# Nanobody swaps on a helical face of YhbY

The binder covers a largely helical surface of YhbY, a ribosome assembly RNA-binding protein from Bacillota. Here, isoleucines, alanines and a cysteine lie alongside glutamates and aspartates.

Target sequence: MLNSKQRAALKSIASRMDAIFQIGKGGINENMCAAIADALEARELIKISVLDNSSEDVKEAARDMAAITDSEVVAVIGRKIILYKQAEKAENRRISLEI

Starting nanobody: EVQLVESGGGLVQPGGSLRLSCAASGRIFRFFPGAWYRQAPGKGRELVAGISSSGDTLYADSVKGRFTISRDNAKNTLYLQMNSLRPEDTAVYYCAALPLRAWELVERVPENSGYWGQGTLVTVSS

This is the structural model for those sequences.
Amino acid sequence: MLNSKQRAALKSIASRMDAIFQIGKGGINENMCAAIADALEARELIKISVLDNSSEDVKEAARDMAAITDSEVVAVIGRKIILYKQAEKAENRRISLEI
Amino acid sequence: EVQLVESGGGLVQPGGSLRLSCAASGRIFRFFPGAWYRQAPGKGRELVAGISSSGDTLYADSVKGRFTISRDNAKNTLYLQMNSLRPEDTAVYYCAALPLRAWELVERVPENSGYWGQGTLVTVSS
Repeated sequence: MLNSKQRAALKSIASRMDAIFQIGKGGINENMCAAIADALEARELIKISVLDNSSEDVKEAARDMAAITDSEVVAVIGRKIILYKQAEKAENRRISLEI
Repeated sequence: EVQLVESGGGLVQPGGSLRLSCAASGRIFRFFPGAWYRQAPGKGRELVAGISSSGDTLYADSVKGRFTISRDNAKNTLYLQMNSLRPEDTAVYYCAALPLRAWELVERVPENSGYWGQGTLVTVSS
């Protein structure tokens, strides 16, 4: 579980990141969950955009995606969701080593 | 959040059949790989069968051809059909919903990962 210093550091890093996933009209689907899980393993920290036309509640989508991928919600800022998970493979650990 | 409740256990004679059900709560259950594990008295918990969110299945060698795992996402339910039951199938059977990356390690029992039911007892005895 992230402490407050770690959370602040992750939010700072994420502020410079682009969203690499978008949740649109179709909402959350199986392929999206798999892709997000893979991205978390590769990058440890990702940003997701919930598009204006989505019926998804942003905070609920954040909690749901974190549960499905066993990750932590770093922040929900507007319609952006920031997720963090330490990589399982040691060679993928980069951000987790700096926080 | 996902909560799981197993049912369908009981006493059955060798050669008999049982169907276990796992009722899940929560709209996200369909996104989790599902699995059945079992634990016989004095033994560790072992994988029985798994089913991915896309429907791919796997089985322990000891149950292949006799057990069938399935899911009905409309009913938020995971099933285990157990045929040709043997005394060595006697165990408490547990339903699990596992996070996506844990699927790669489903044969190792990550007791503190995912969501688990309380278990249902299956006894195969004459």

Every structure and binding outcome below comes from computation, not measurement. Numbering runs sequentially along each chain, without an antibody scheme.

The nanobody meets this surface mainly through its first and third binding loops, CDR1 and CDR3. Each step alters the reference, meaning the best design so far, and is compared with it.

## Step 1: arginine 27 to tyrosine, proline 99 to tryptophan

Do these swaps favour or disfavour binding? They are predicted to disfavour it strongly.

In the reference, binder Arg27 forms salt bridges with target Glu56, Glu60 and Asp64, while binder Pro99 rests against target Asp70. The variant cannot be placed reliably. Lost charge or added bulk could be responsible, and neither swap is kept.

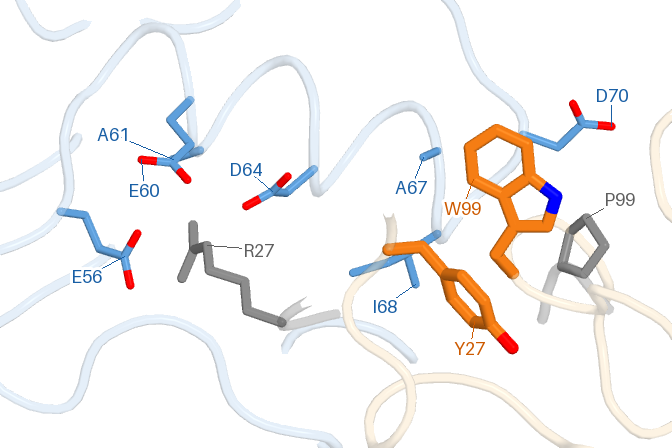
Arginine 27 to tyrosine and proline 99 to tryptophan, overlaid on the reference pose, with old side chains gray, new ones orange and target residues including Glu56, Glu60, Asp64 and Asp70 blue. In every panel, a dashed line is a polar contact in that particular model; the text counts only contacts that most of the models share.

## Step 2: leucine 100 to alanine

Does this variant bind more tightly or more loosely than the reference? More loosely, by prediction.

Alanine keeps the backbone hydrogen bond to target Ile68 but loses leucine's packing against target Cys33, Ala37 and Ile68. A methyl group seems too short to cover this hydrophobic patch, so leucine stays.

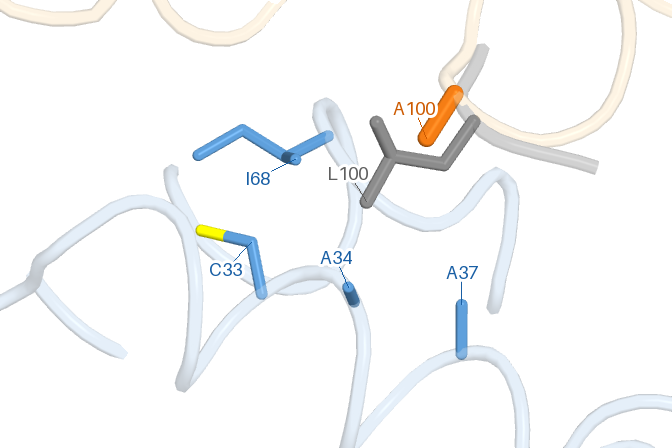
Leucine 100 to alanine, with target Cys33, Ala34, Ala37 and Ile68.

## Step 3: arginine 27 to asparagine, arginine 101 to histidine

Should we expect binding to stay intact or change? Expect a large change for the worse.

Binder Arg101 lies against target Ala37 and Glu41 and pairs with target Asp38. Both swaps replace a salt-bridging arginine with a shorter, largely uncharged residue, probably a poor match for this acidic surface. No dependable pose emerges, and both are dropped.

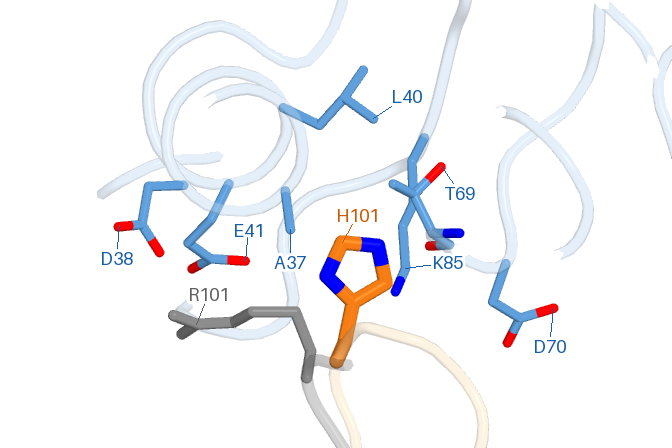
Arginine 101 to histidine, overlaid on the reference pose, with target Ala37, Asp38 and Glu41.

## Step 4: proline 99 to histidine

True or false: this variant would outperform the reference? False, it is predicted to underperform.

Histidine touches target Asp70 as proline does, but neighbouring binder Leu100 loses its backbone hydrogen bond to target Ile68. Proline's ring restricts the backbone and may hold CDR3 in a suitable shape. Proline stays.

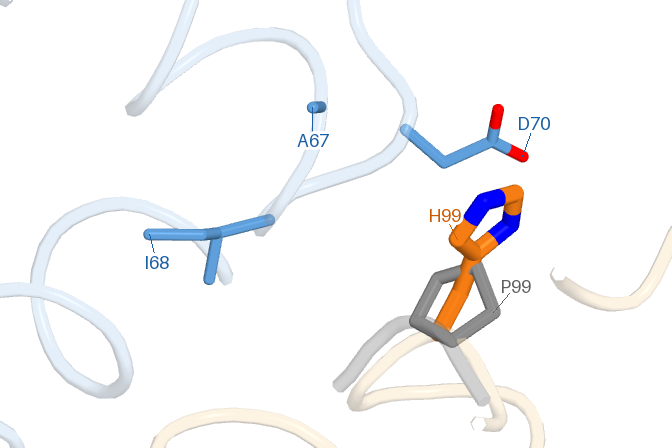
Proline 99 to histidine, with target Ala67, Ile68 and Asp70.

## Step 5: arginine 101 to lysine, serine 113 to lysine

Does this pair favour or disfavour binding? It favours binding in the prediction.

Binder Lys101 keeps the contact with target Ala37 and the salt bridge to Asp38, while no longer touching target Glu41 or sitting near the like-charged target Lys89. Binder Ser113 only grazes target Asp70, whereas lysine lies against it and forms a salt bridge. Less repulsion, added attraction or both may explain the gain. Both lysines enter the reference.

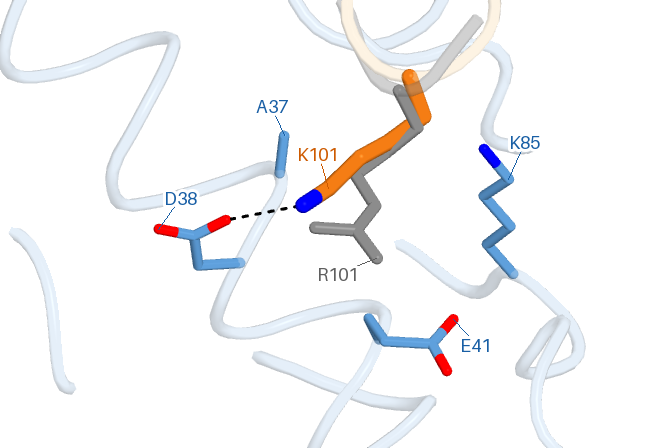
Arginine 101 to lysine, with target Ala37, Asp38, Glu41 and Lys85.

## Step 6: serine 53 to proline

Is binding tighter or looser with this swap? Neither; the variant is predicted to bind about as well.

Binder Ser53, in CDR2, has no lasting contact with the target. Proline reaches target Glu30, but the added contact brings no clear benefit, and the reference keeps serine.

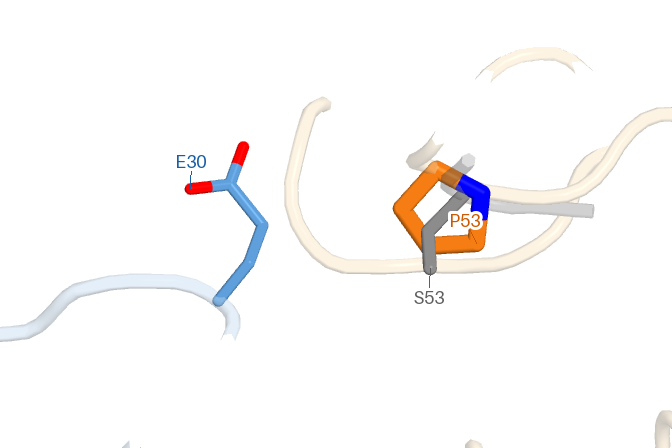
Serine 53 to proline, with target Glu30.

## Step 7: phenylalanine 31 to asparagine

Will this swap leave binding intact or change it? It changes predicted binding greatly, for the worse.

Binder Phe31 spreads its ring across target Ile28, Asn29, Glu30, Cys33 and Ile68. Small, polar asparagine probably cannot replace that broad, partly hydrophobic contact, and the variant finds no convincing placement. Phenylalanine stays.

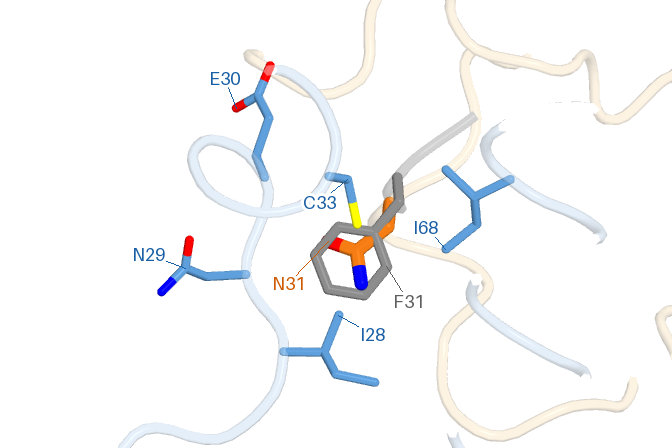
Phenylalanine 31 to asparagine, with target Ile28, Asn29, Glu30, Cys33 and Ile68.

## Step 8: arginine 27 to lysine, arginine 30 to leucine

True or false: this pair would beat the reference? False, it is predicted to fall far behind.

Leucine cannot reproduce the salt bridge from binder Arg30 to target Glu30. Lysine keeps the charge at position 27 but may span the acidic cluster less well than arginine's broad tip. With no reliable pose, the cause remains open. Neither swap is kept.

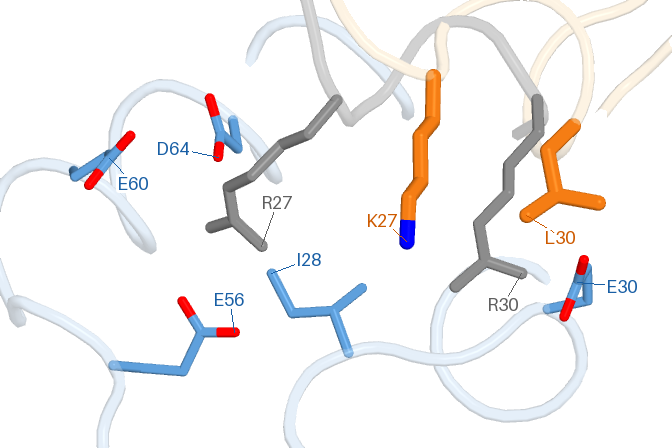
Arginine 27 to lysine and arginine 30 to leucine, overlaid on the reference pose, with target Glu30, Glu56, Glu60 and Asp64.

## Step 9: proline 99 to asparagine, tyrosine 115 to phenylalanine

Is binding favoured or disfavoured here? It is strongly disfavoured in the calculation.

Asparagine still touches target Asp70 and adds a hydrogen bond to it, but phenylalanine loses tyrosine's contact with target Ala67. Binder Leu100 also loses its backbone bond to target Ile68, and binder Lys101 its packing against target Ala37. This suggests a wider disturbance of CDR3, and both swaps are dropped.

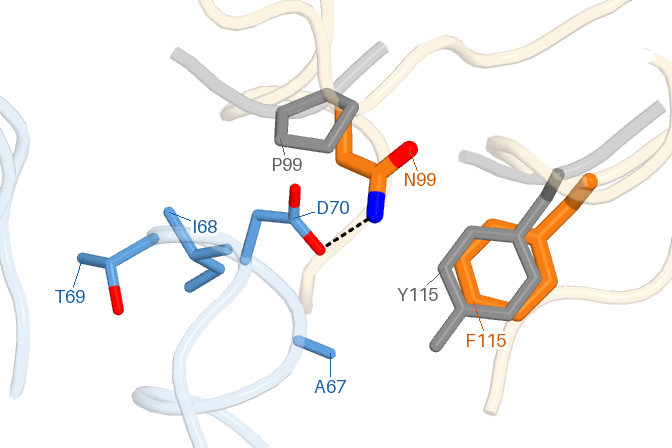
Proline 99 to asparagine and tyrosine 115 to phenylalanine, with target Ala67, Ile68 and Asp70.

## Step 10: arginine 30 to isoleucine, phenylalanine 31 to leucine

Would this variant hold the target more tightly or more loosely? More loosely, as modelled.

Isoleucine gives up the salt bridge to target Glu30. Leucine keeps target Ile28, Asn29 and Glu30 but misses Cys33 and Ile68, and the binder's own Ile28 also leaves target Ile68. A new hydrogen bond from binder Ser53 to target Glu30 apparently cannot compensate. The reference stands.

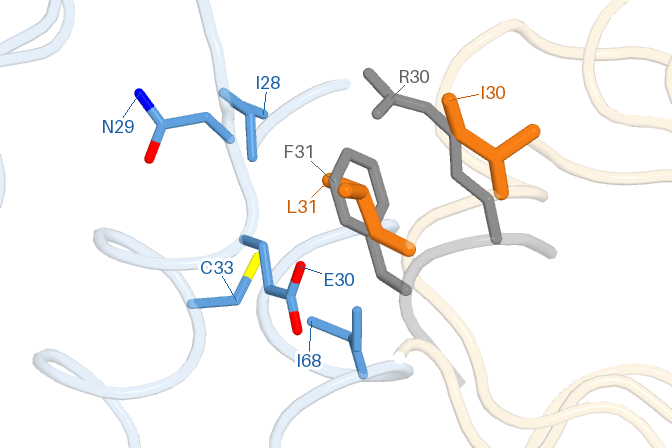
Arginine 30 to isoleucine and phenylalanine 31 to leucine, with target Ile28, Glu30, Cys33 and Ile68.

## Step 11: phenylalanine 31 to lysine, proline 99 to valine

Should binding come through unchanged? No, expect it to become much worse.

Lysine brings a charge to where the ring meets target Ile28, Cys33 and Ile68, and valine removes proline's constraint beside target Asp70. Either could hurt, but the pose is too uncertain to tell. Neither is kept.

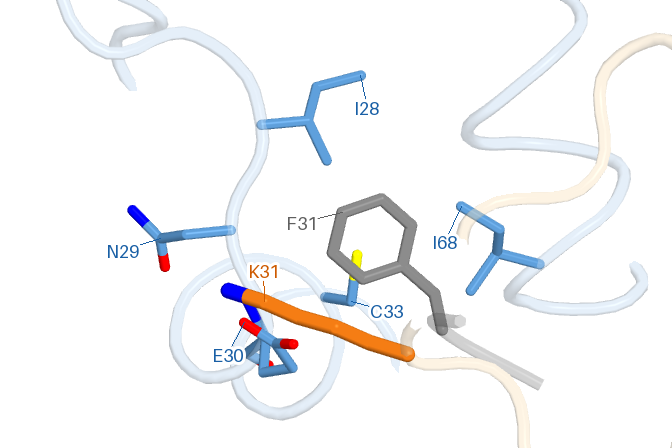
Phenylalanine 31 to lysine, overlaid on the reference pose, with target Ile28, Cys33 and Ile68.

## Step 12: lysine 101 to arginine, lysine 113 to arginine

True or false: the arginines would outperform the lysines? False, they are predicted to underperform.

The salt bridges to target Asp38 and Asp70 survive, but the packing against target Ala37 and Asp70 goes. Binder Arg113 gains a bridge to target Glu88 while nearing the positive target Lys85, and binder Tyr115 leaves target Ala67. Fit seems to matter as well as charge, and the lysines stay.

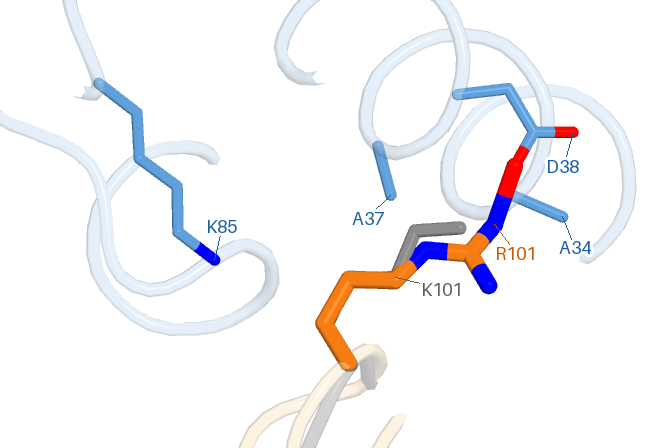
Lysine 101 to arginine, with target Ala34, Ala37, Asp38 and Lys85.

## Step 13: valine 106 to isoleucine

Does this swap favour or disfavour binding? It is predicted to favour it.

Neither side chain makes a lasting contact with the target from this CDR3 position, so the contacts do not explain the gain. Isoleucine joins the reference.

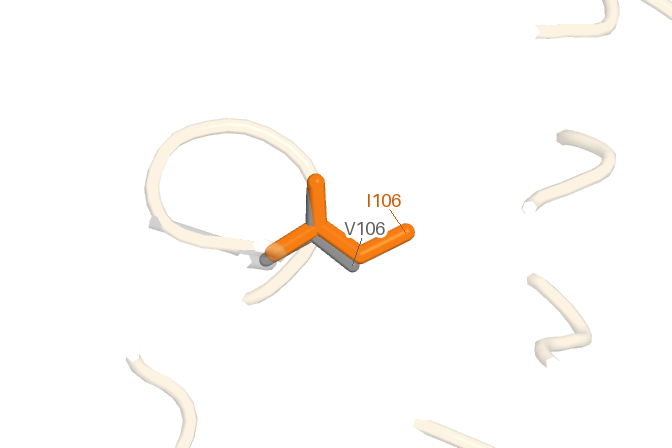
Valine 106 to isoleucine, with no target residue close enough to draw.

## Step 14: serine 53 to proline, leucine 105 to tyrosine

Does this variant bind more tightly or more loosely? More tightly than the reference, by prediction.

Proline settles against target Glu30, which serine only brushes, and binder Ser54 gains a backbone hydrogen bond to the same glutamate. Neither leucine nor tyrosine at binder position 105 touches the target steadily. Proline alone ties in step 6, on an earlier reference, so the gain cannot be assigned to either swap. Both are carried forward.

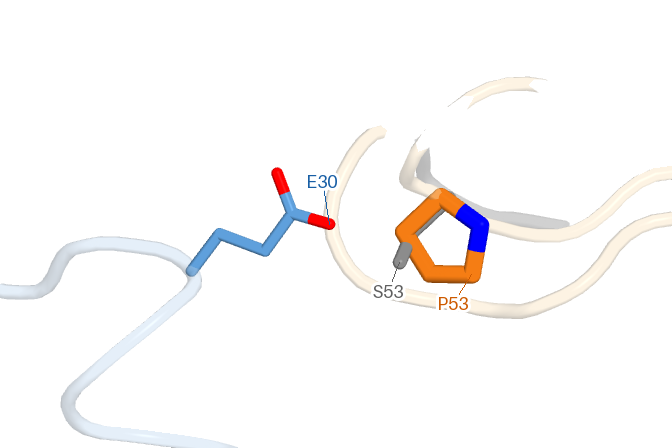
Serine 53 to proline, with target Glu30.

## Step 15: phenylalanine 31 to leucine

Should we expect this swap alone to preserve binding or change it? Expect a change, much for the worse.

Leucine again reaches target Ile28, Asn29 and Glu30 but not Cys33 or Ile68. Binder Pro53 loses its packing and Ser54 its backbone bond with target Glu30, although binder Glu1 gains a backbone hydrogen bond to target Asp64. The site appears to need the ring's breadth as well as its hydrophobicity. Phenylalanine stays.

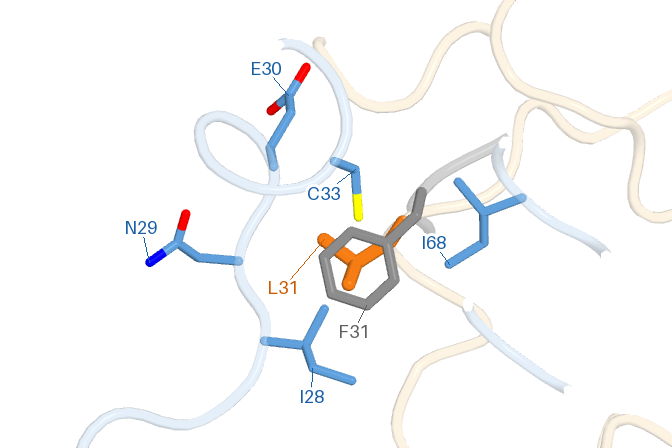
Phenylalanine 31 to leucine, with target Ile28, Asn29, Glu30, Cys33 and Ile68.

## Step 16: serine 54 to arginine, proline 99 to glycine

True or false: this pair would outdo the reference? False, its computed binding is far weaker.

Arginine loses serine's backbone bond and only skims target Glu30 and Asn31, while glycine scarcely reaches target Ile68 and Asp70. Binder Pro53 and Lys113 lose their packing, though binder Lys101 gains some against target Asp38. Both loops may be less well seated, and neither swap is kept.

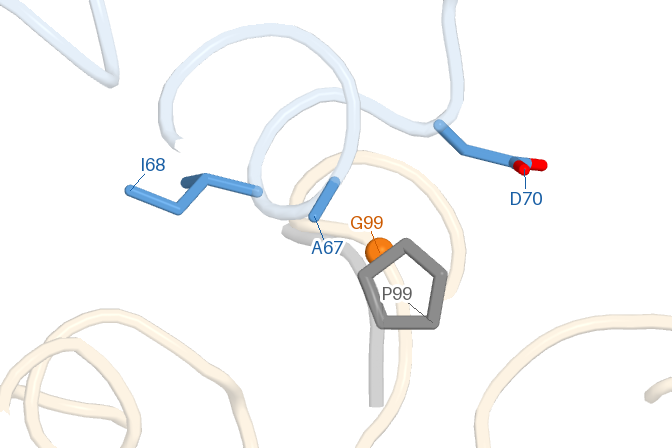
Proline 99 to glycine, with target Ala67, Ile68 and Asp70.

## Step 17: phenylalanine 31 to asparagine, proline 99 to lysine

Do these swaps favour or disfavour binding? They strongly disfavour it, as modelled.

Lysine keeps the contact with target Asp70 and adds a salt bridge. Asparagine retains only target Asn29 and Cys33, and binder Ser54 loses its bond to target Glu30. Step 7 suggests that losing the ring could be enough to explain the drop. The reference stands.

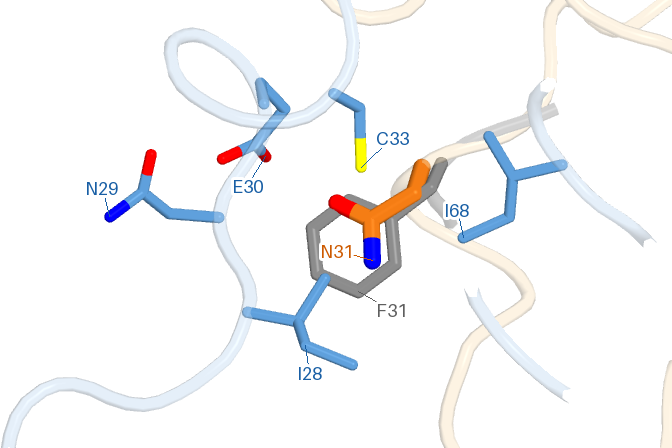
Phenylalanine 31 to asparagine, with target Ile28, Asn29, Glu30, Cys33 and Ile68.

## The resulting design

The best design is that of step 14, predicted to bind far better than the start. It carries serine 53 to proline, arginine 101 to lysine, leucine 105 to tyrosine, valine 106 to isoleucine and serine 113 to lysine.

Final sequence: EVQLVESGGGLVQPGGSLRLSCAASGRIFRFFPGAWYRQAPGKGRELVAGISPSGDTLYADSVKGRFTISRDNAKNTLYLQMNSLRPEDTAVYYCAALPLKAWEYIERVPENKGYWGQGTLVTVSS

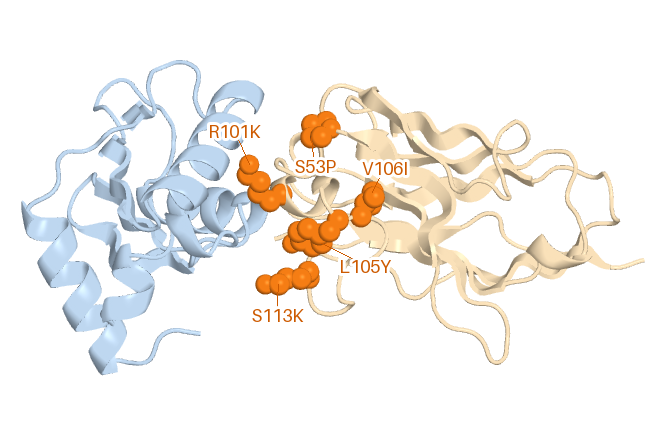
The whole final complex, with the target pale blue, the binder pale orange and side chains that differ from the start as orange spheres.

## What this target wants from a binder

The predictions favour hydrophobic cover around target Cys33 and Ile68. This means a broad aromatic ring at binder position 31 and leucine at 100 with its backbone hydrogen bond, accompanied by binder Ile28 and Phe32.

Around that patch, they favour positive side chains facing the target's acids: binder Arg27 at target Glu56, Glu60 and Asp64, binder Lys101 at Asp38, and binder Lys113 at Asp70. These positions change only in paired swaps, so their separate worth is uncertain. The starting salt bridge from binder Arg30 is not among the final contacts.

The favoured design also keeps Pro99, probably for loop shape, and sets Pro53 and Ser54 against target Glu30. Its Tyr105 and Ile106 have no evident role in contacts.

The predictions argue against smaller or polar residues at binder position 31, trimming Leu100, and replacing Pro99 or Arg27. They also warn against accepting a new hydrogen bond or salt bridge at the expense of existing hydrophobic packing.